Nanobody mutations against an HTH cro/C1-type protein

The target is an HTH cro/C1-type domain-containing protein, or possibly one domain of it. The site spans helices and loops in its N-terminal half, where acidic side chains mix with aromatic and aliphatic ones.

Target sequence: MAIKTERWDAAEFLNDEEDIRLYLEAAFEDGEPAIIRAALNDVARARGMTALAKETGLSREALYKALGENGNPTLDTLVKLTRALGVRLSIAA

Starting nanobody: QVQLQESGGGLVQAGGSLRLSCTTSGRTSSIAAVSWFRQAPGEEREFVGAIARSGKSTDYADSVKGRFTISRDNAKNTFYLQMNSLKTEDTAVYYCAAARIFLGRSESSFDYWGQGTQVTVSS

Predicted complex (target, then binder):
């Protein structure tokens, strides 16, 4: 629902690895799939979609679709993506 | 649920300084950013600045850039707005707000809000 003139490009706000890690941690702590997807999209764009596609072995189009509005990435996609972003999924009590 | 509480508002002379605090509690680990907004009488609420959860990445409105600084103390779950070189046009109620993701500078981008603290800058 955001209009273009109100939207940051979050990629410009994510300037180092600690920002990226903490942003993803907040999204996964929230737990809502739409929030998680949005945060992964922001981080992927900050890192560069083309470079990330090469690193994961996924097409750029597949990444945009998986992380876009109404996307539903597979478990394999999620694992490949998070590893390429320099993080690992884990379970907290 | 996240609760936000501002403090530190008051009366200050033009050219002076004031530091506002925003204490966060509740499920604060799900917050990606904290922002400050302000609203002068008869005006719409205006974005002042934001800081990412890491405390390293910040964004400021042009009207306050160079004069205001946002910082964080995660050990206390407290965010600060340091306001220097204050002008009478900085008079407003200041609000802190928190967002789960970075959507933008609009107040609709923020999920949780404090009650506000009054800052009055006299000439």

All structures and binding effects here are computed, not measured. Each round mutates the reference, meaning the best binder so far. Residues are numbered sequentially along each chain, not by an antibody scheme.

1. Does F102L make the binder stick better to the target? Yes, predicted binding improves, and this becomes the reference. In CDR3, leucine keeps phenylalanine's contacts with target W8, A10, F13 and Y23, including a backbone hydrogen bond to Y23, but loses L14. Binder R53 gains a salt bridge to target E25, and binder L103 a backbone hydrogen bond to target W8. A smaller hydrophobic side chain may let the loop settle against this aromatic patch.

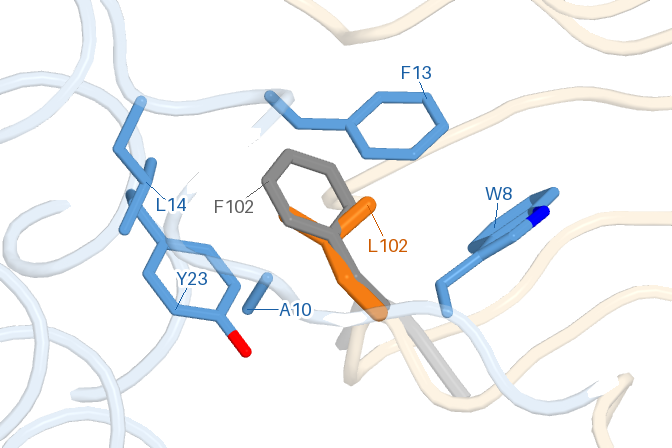
F102L beside target W8, A10, F13, L14 and Y23, with the old side chain gray, the new one orange and target residues blue. Dashes in these pictures mark polar contacts in a single prediction; the description keeps to bonds found in a majority of the models.

2. Does the variant with S57I and G104A hold on more tightly? Seemingly not; its predicted grip loosens greatly. In CDR2, S57 hydrogen-bonds to target N15 and the F13 backbone, while G104 in CDR3 only grazes the target. The variant cannot be placed reliably. Losing the serine hydroxyl could matter, but so could adding a methyl group at 104.

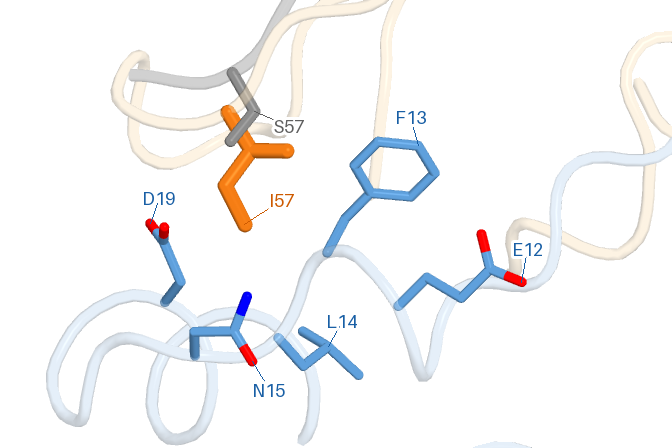
S57I near target F13, N15 and D19.

3. If the binder carried S30R and I101S, would binding get stronger? No, it is predicted to weaken sharply. In the reference, S30 in CDR1 rests against target E29 and D30, and I101 in CDR3 covers target Y23, I35, A38 and A39. No dependable complex emerges. Serine probably suits that hydrophobic surface poorly, though the bulky arginine may share the blame.

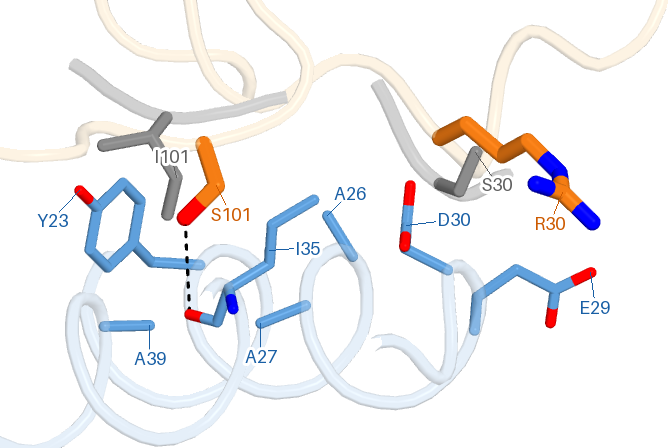
I101S and S30R with target Y23, E29, D30, I35 and A39.

4. Suppose A33V and L103E are present: is this a poorer binder? No, it is predicted to be a better one, and both mutations join the reference. In CDR1, valine reaches target W8, where alanine has no steady contact. In CDR3, glutamate keeps the backbone hydrogen bond to W8 and adds a salt bridge to target R7. The added packing, the charge pairing or both may explain the gain.

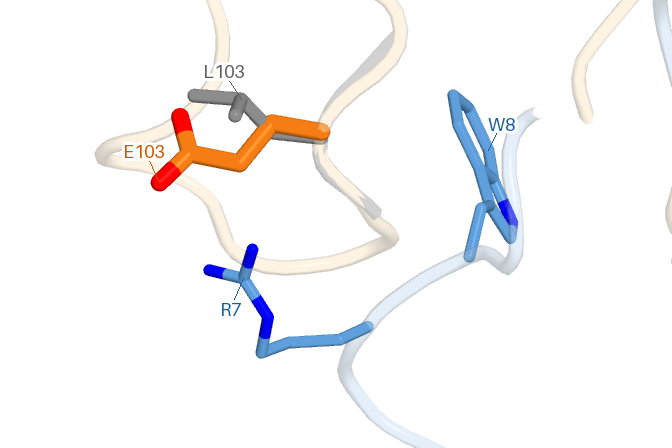
L103E beside target R7 and W8.

5. Do K56R and G104I help the binder stick? No, predicted binding is much worse. K56 in CDR2 forms salt bridges with target D16, E18 and D19, whereas arginine keeps the D16 bridge and merely rests on E18. Isoleucine at 104 finds no steady partner, and binder V33 and F47 leave target W8. Either mutation could be responsible.

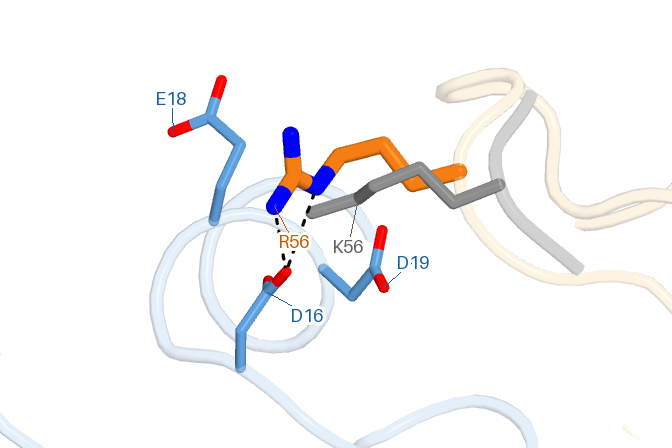
K56R with target D16, E18 and D19.

6. Does the variant with A52L and S109G grip more tightly? Seemingly not; its modelled grip stays similar, so the reference stands. Leucine in CDR2 keeps alanine's contact with target F13 and reaches D19, while binder position 109 has no lasting contact either way. Binder S57 trades a hydrogen bond to target N15 for one to D19, and binder K56 loses its D19 bridge. Gains and losses may cancel.

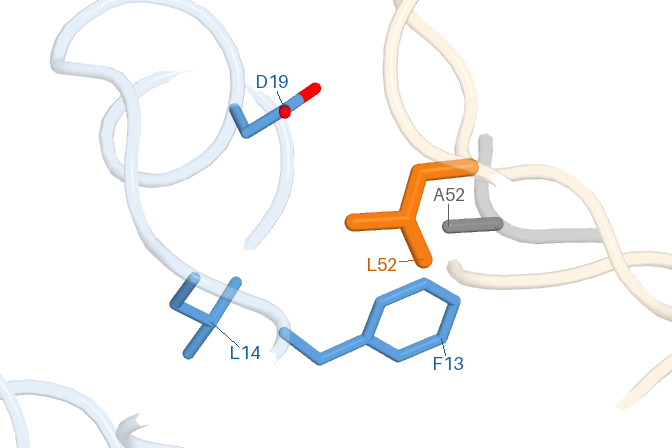
A52L near target F13, L14 and D19.

7. With R27G and R100V, would binding get stronger? No, it is expected to weaken greatly. Glycine in CDR1 loses arginine's hydrogen bond to the target E29 backbone. Valine in CDR3 still touches target D30, but gives up the salt bridge to it and the contact with I35. Removing positive charge beside this acidic stretch is a plausible cause, though neither mutation is tested alone.

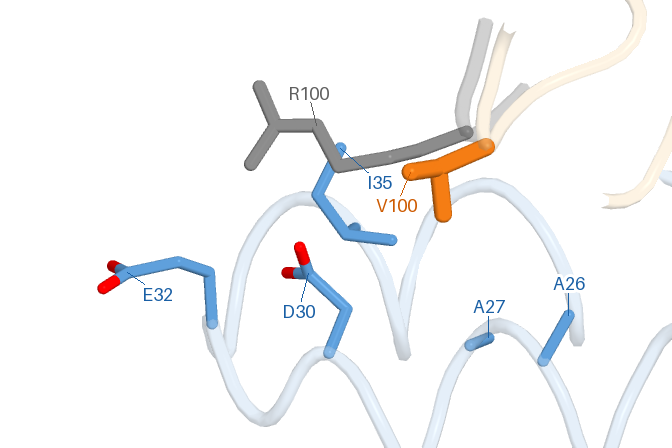
R100V beside target D30, E32 and I35.

8. Suppose S54K is present: does the binder become poorer? Yes, far poorer in the prediction. This CDR2 serine hydrogen-bonds to target D19, while lysine lies against target L22 instead. Binder K56 also loses its bridges to target D16 and E18. Even beside acidic residues, a long positive side chain can apparently disrupt an existing polar network.

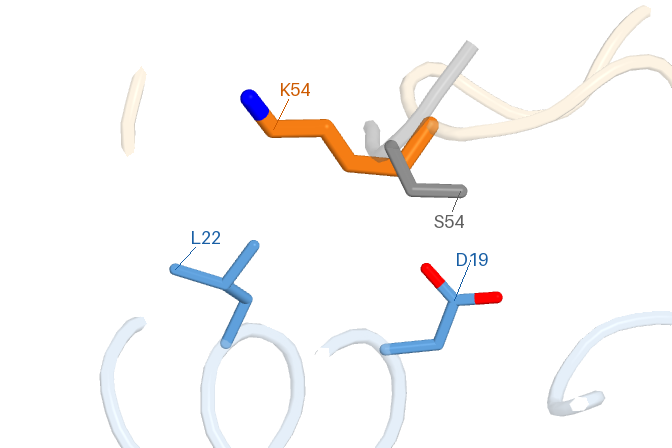
S54K with target D19 and L22.

9. Do S29N and G104L make the binder stick better? No, they worsen predicted binding. Asparagine in CDR1 stays against target E29 but lacks serine's hydrogen bond to it. Leucine at 104 gains contact with target R7, yet binder I101 leaves target I35. The lost bond or a disturbed CDR3 may outweigh the new packing.

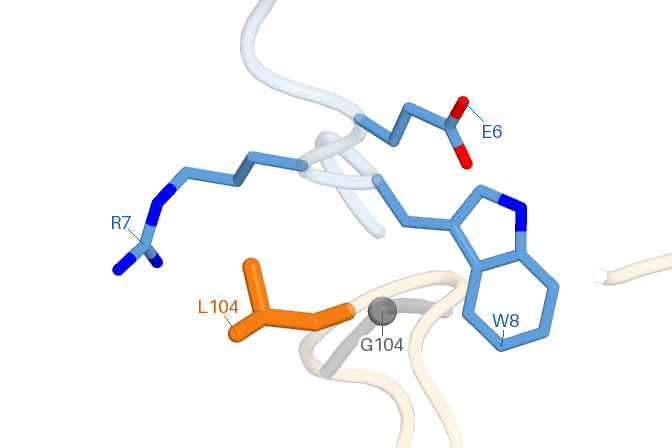
G104L beside target E6, R7 and W8.

10. Does the variant with R27E and F110R hold the target more firmly? Seemingly not; its computed grip is far looser. Binder R27 hydrogen-bonds to the target E29 backbone, and F110 in CDR3 just brushes target W8. The variant's placement is too uncertain to read contacts from. Glutamate may be repelled by target E29 and D30, or arginine at 110 may unsettle CDR3.

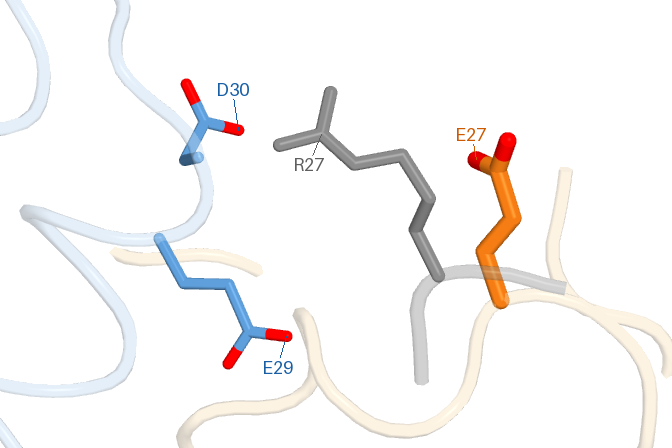
R27E near target E29 and D30.

11. If the binder carried L102E and G104I, would binding strengthen? No, it is predicted to weaken severely. Binder L102 sits among target W8, F13, L14 and Y23, while binder G104 skims the target loop at E6 to W8. No trustworthy arrangement is found for the variant. Burying a charge in that hydrophobic patch is probably costly, but G104I may contribute too.

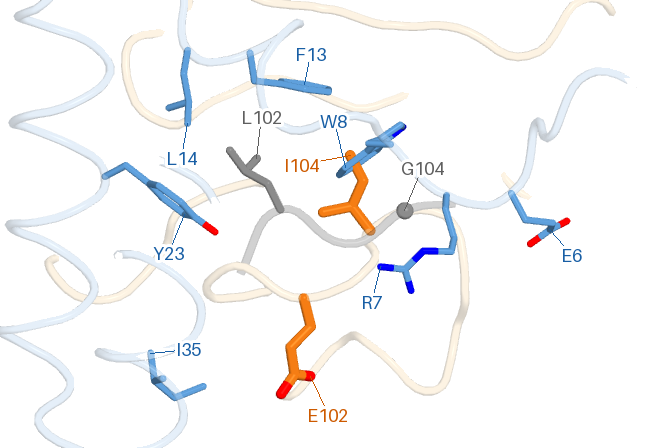
L102E and G104I laid onto the reference's pose, with target E6, R7, W8, F13, L14 and Y23.

12. Suppose V33W is present: is the result a poorer binder? Yes, a much poorer one by prediction. Tryptophan keeps valine's contact with target W8 and adds F13. However, binder F47 and A50 lose W8, and binder A52 loses F13. The large ring seems to crowd its neighbours off the target.

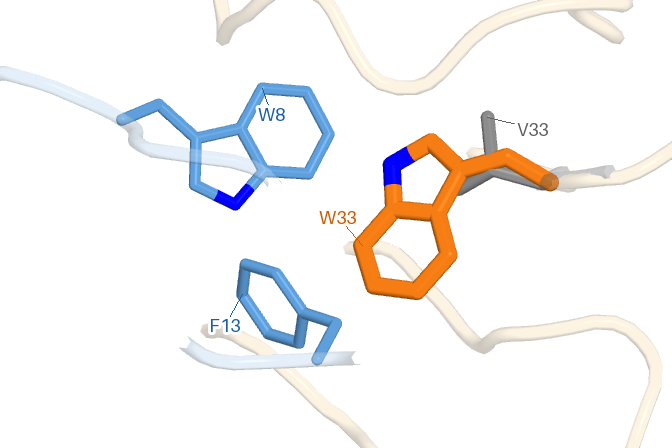
V33W with target W8 and F13.

13. Does returning to phenylalanine with L102F improve sticking? No, predicted binding gets worse. The ring keeps target F13 and Y23 and reaches A10, but loses W8 and L14. Binder V33 and A50 also leave W8. As in round 1, leucine appears to fit this patch better than the larger, rigid ring.

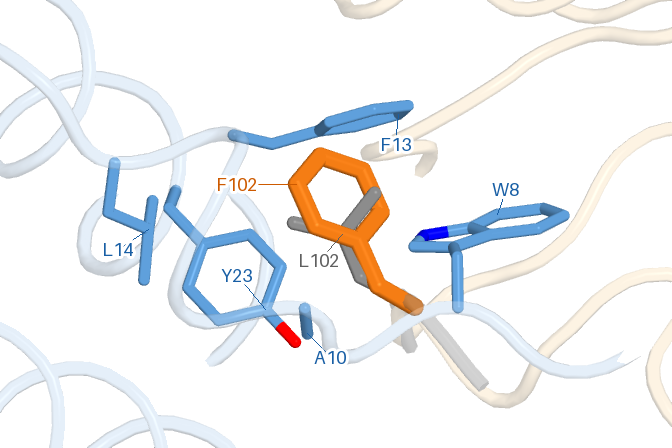
L102F among target W8, A10, F13, L14 and Y23.

14. Does the variant with A32Y and S106G hold on more tightly? Seemingly not; its predicted grip is about the same, and neither mutation is kept. Tyrosine in CDR1 retains alanine's contact with target Y23, adds L22 and hydrogen-bonds to the F13 backbone, while binder A52 loses F13. Position 106 in CDR3 only grazes target E6 in both designs. The contacts do not clearly explain the lack of gain.

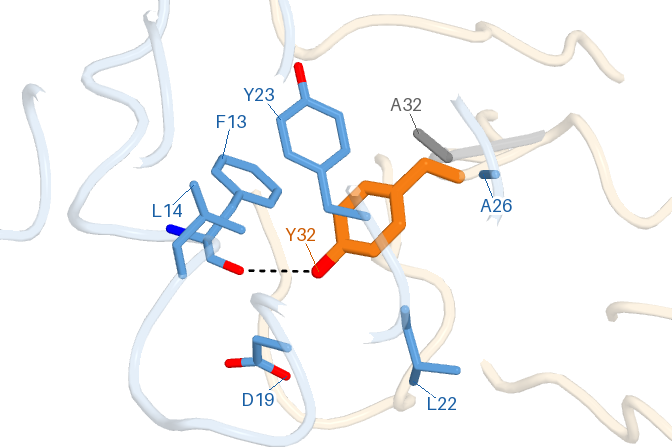
A32Y near target F13, L22 and Y23.

15. If the binder carried L102K, would binding get stronger? No, modelled binding weakens greatly. Lysine abandons leucine's hydrophobic patch and the backbone hydrogen bond to target Y23, ending up in faint contact with target A38 and D42. The binder shifts, and its R27 and S29 lose their hydrogen bonds to target E29. This single mutation suggests that the patch tolerates charge poorly.

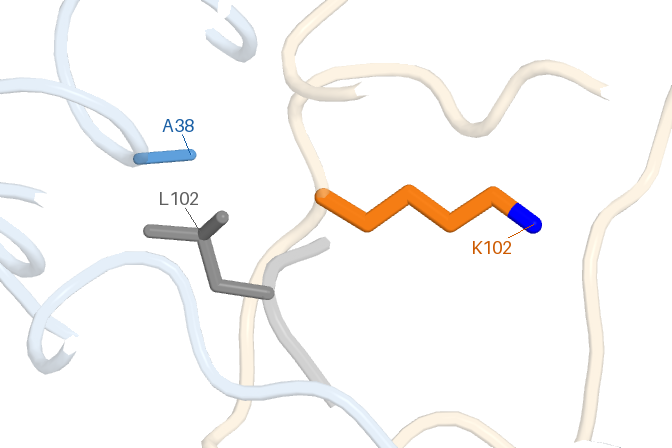
L102K near target A38, with the reference binder laid onto the variant's pose.

16. Suppose S30L and I101P are present: does the binder become poorer? Yes, it is predicted to be far poorer. Leucine touches target E29 and D30, as serine does. Proline keeps target Y23 and A39 but exchanges I35 and A38 for A26 and A27. The binder repositions, and its F47 and A50 leave target W8. Proline may reshape CDR3, although its effect cannot be separated from that of S30L.

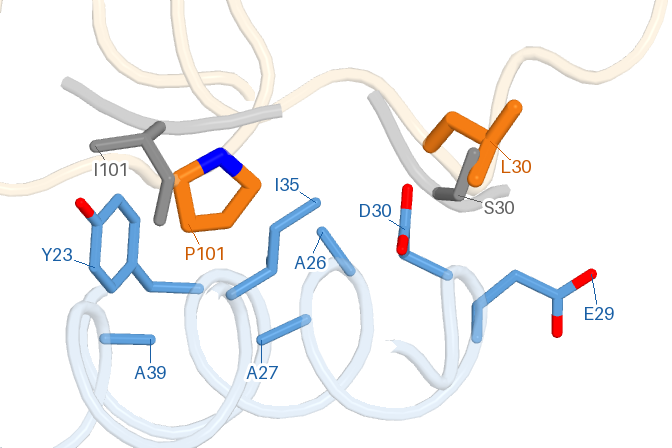
I101P and S30L with target Y23, A26, A27, E29, D30, I35 and A39.

The best design overall comes from round 4 and carries A33V, F102L and L103E. It is predicted to bind far better than the start, with moderate confidence in the modelled interface.

Final sequence: QVQLQESGGGLVQAGGSLRLSCTTSGRTSSIAVVSWFRQAPGEEREFVGAIARSGKSTDYADSVKGRFTISRDNAKNTFYLQMNSLKTEDTAVYYCAAARILEGRSESSFDYWGQGTQVTVSS

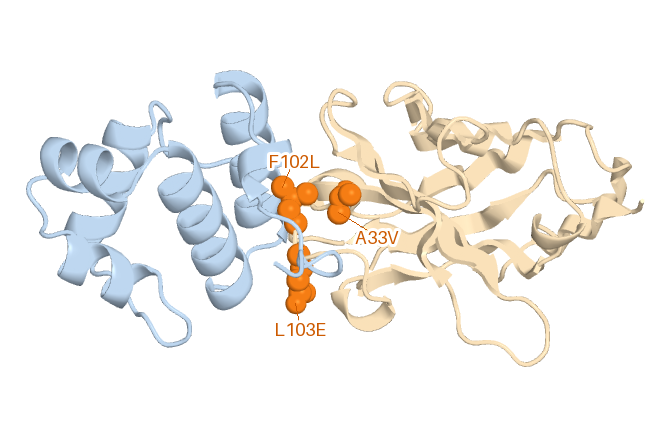
The final complex, with the target pale blue, the binder pale orange and the side chains of A33V, F102L and L103E as orange spheres.

Against target W8, F13, Y23 and I35, the predictions favor medium-sized hydrophobic side chains. Leucine at binder position 102 has the clearest support, while the case for isoleucine at 101, and for valine over alanine at 33, rests on paired mutations. Binder F47 and A50 complete the packing around target W8.

Around that core, they favor matched polar partners: binder E103 with target R7, binder S54 and K56 with the target's acidic D16, E18 and D19, and binder R27, S29 and R100 with target E29 and D30. Binder S57 and G104 are prudent to keep, although neither is replaced alone. The predictions argue against charge or phenylalanine at 102, tryptophan at 33 and lysine at 54, and against added bulk that wins a contact by displacing its neighbours.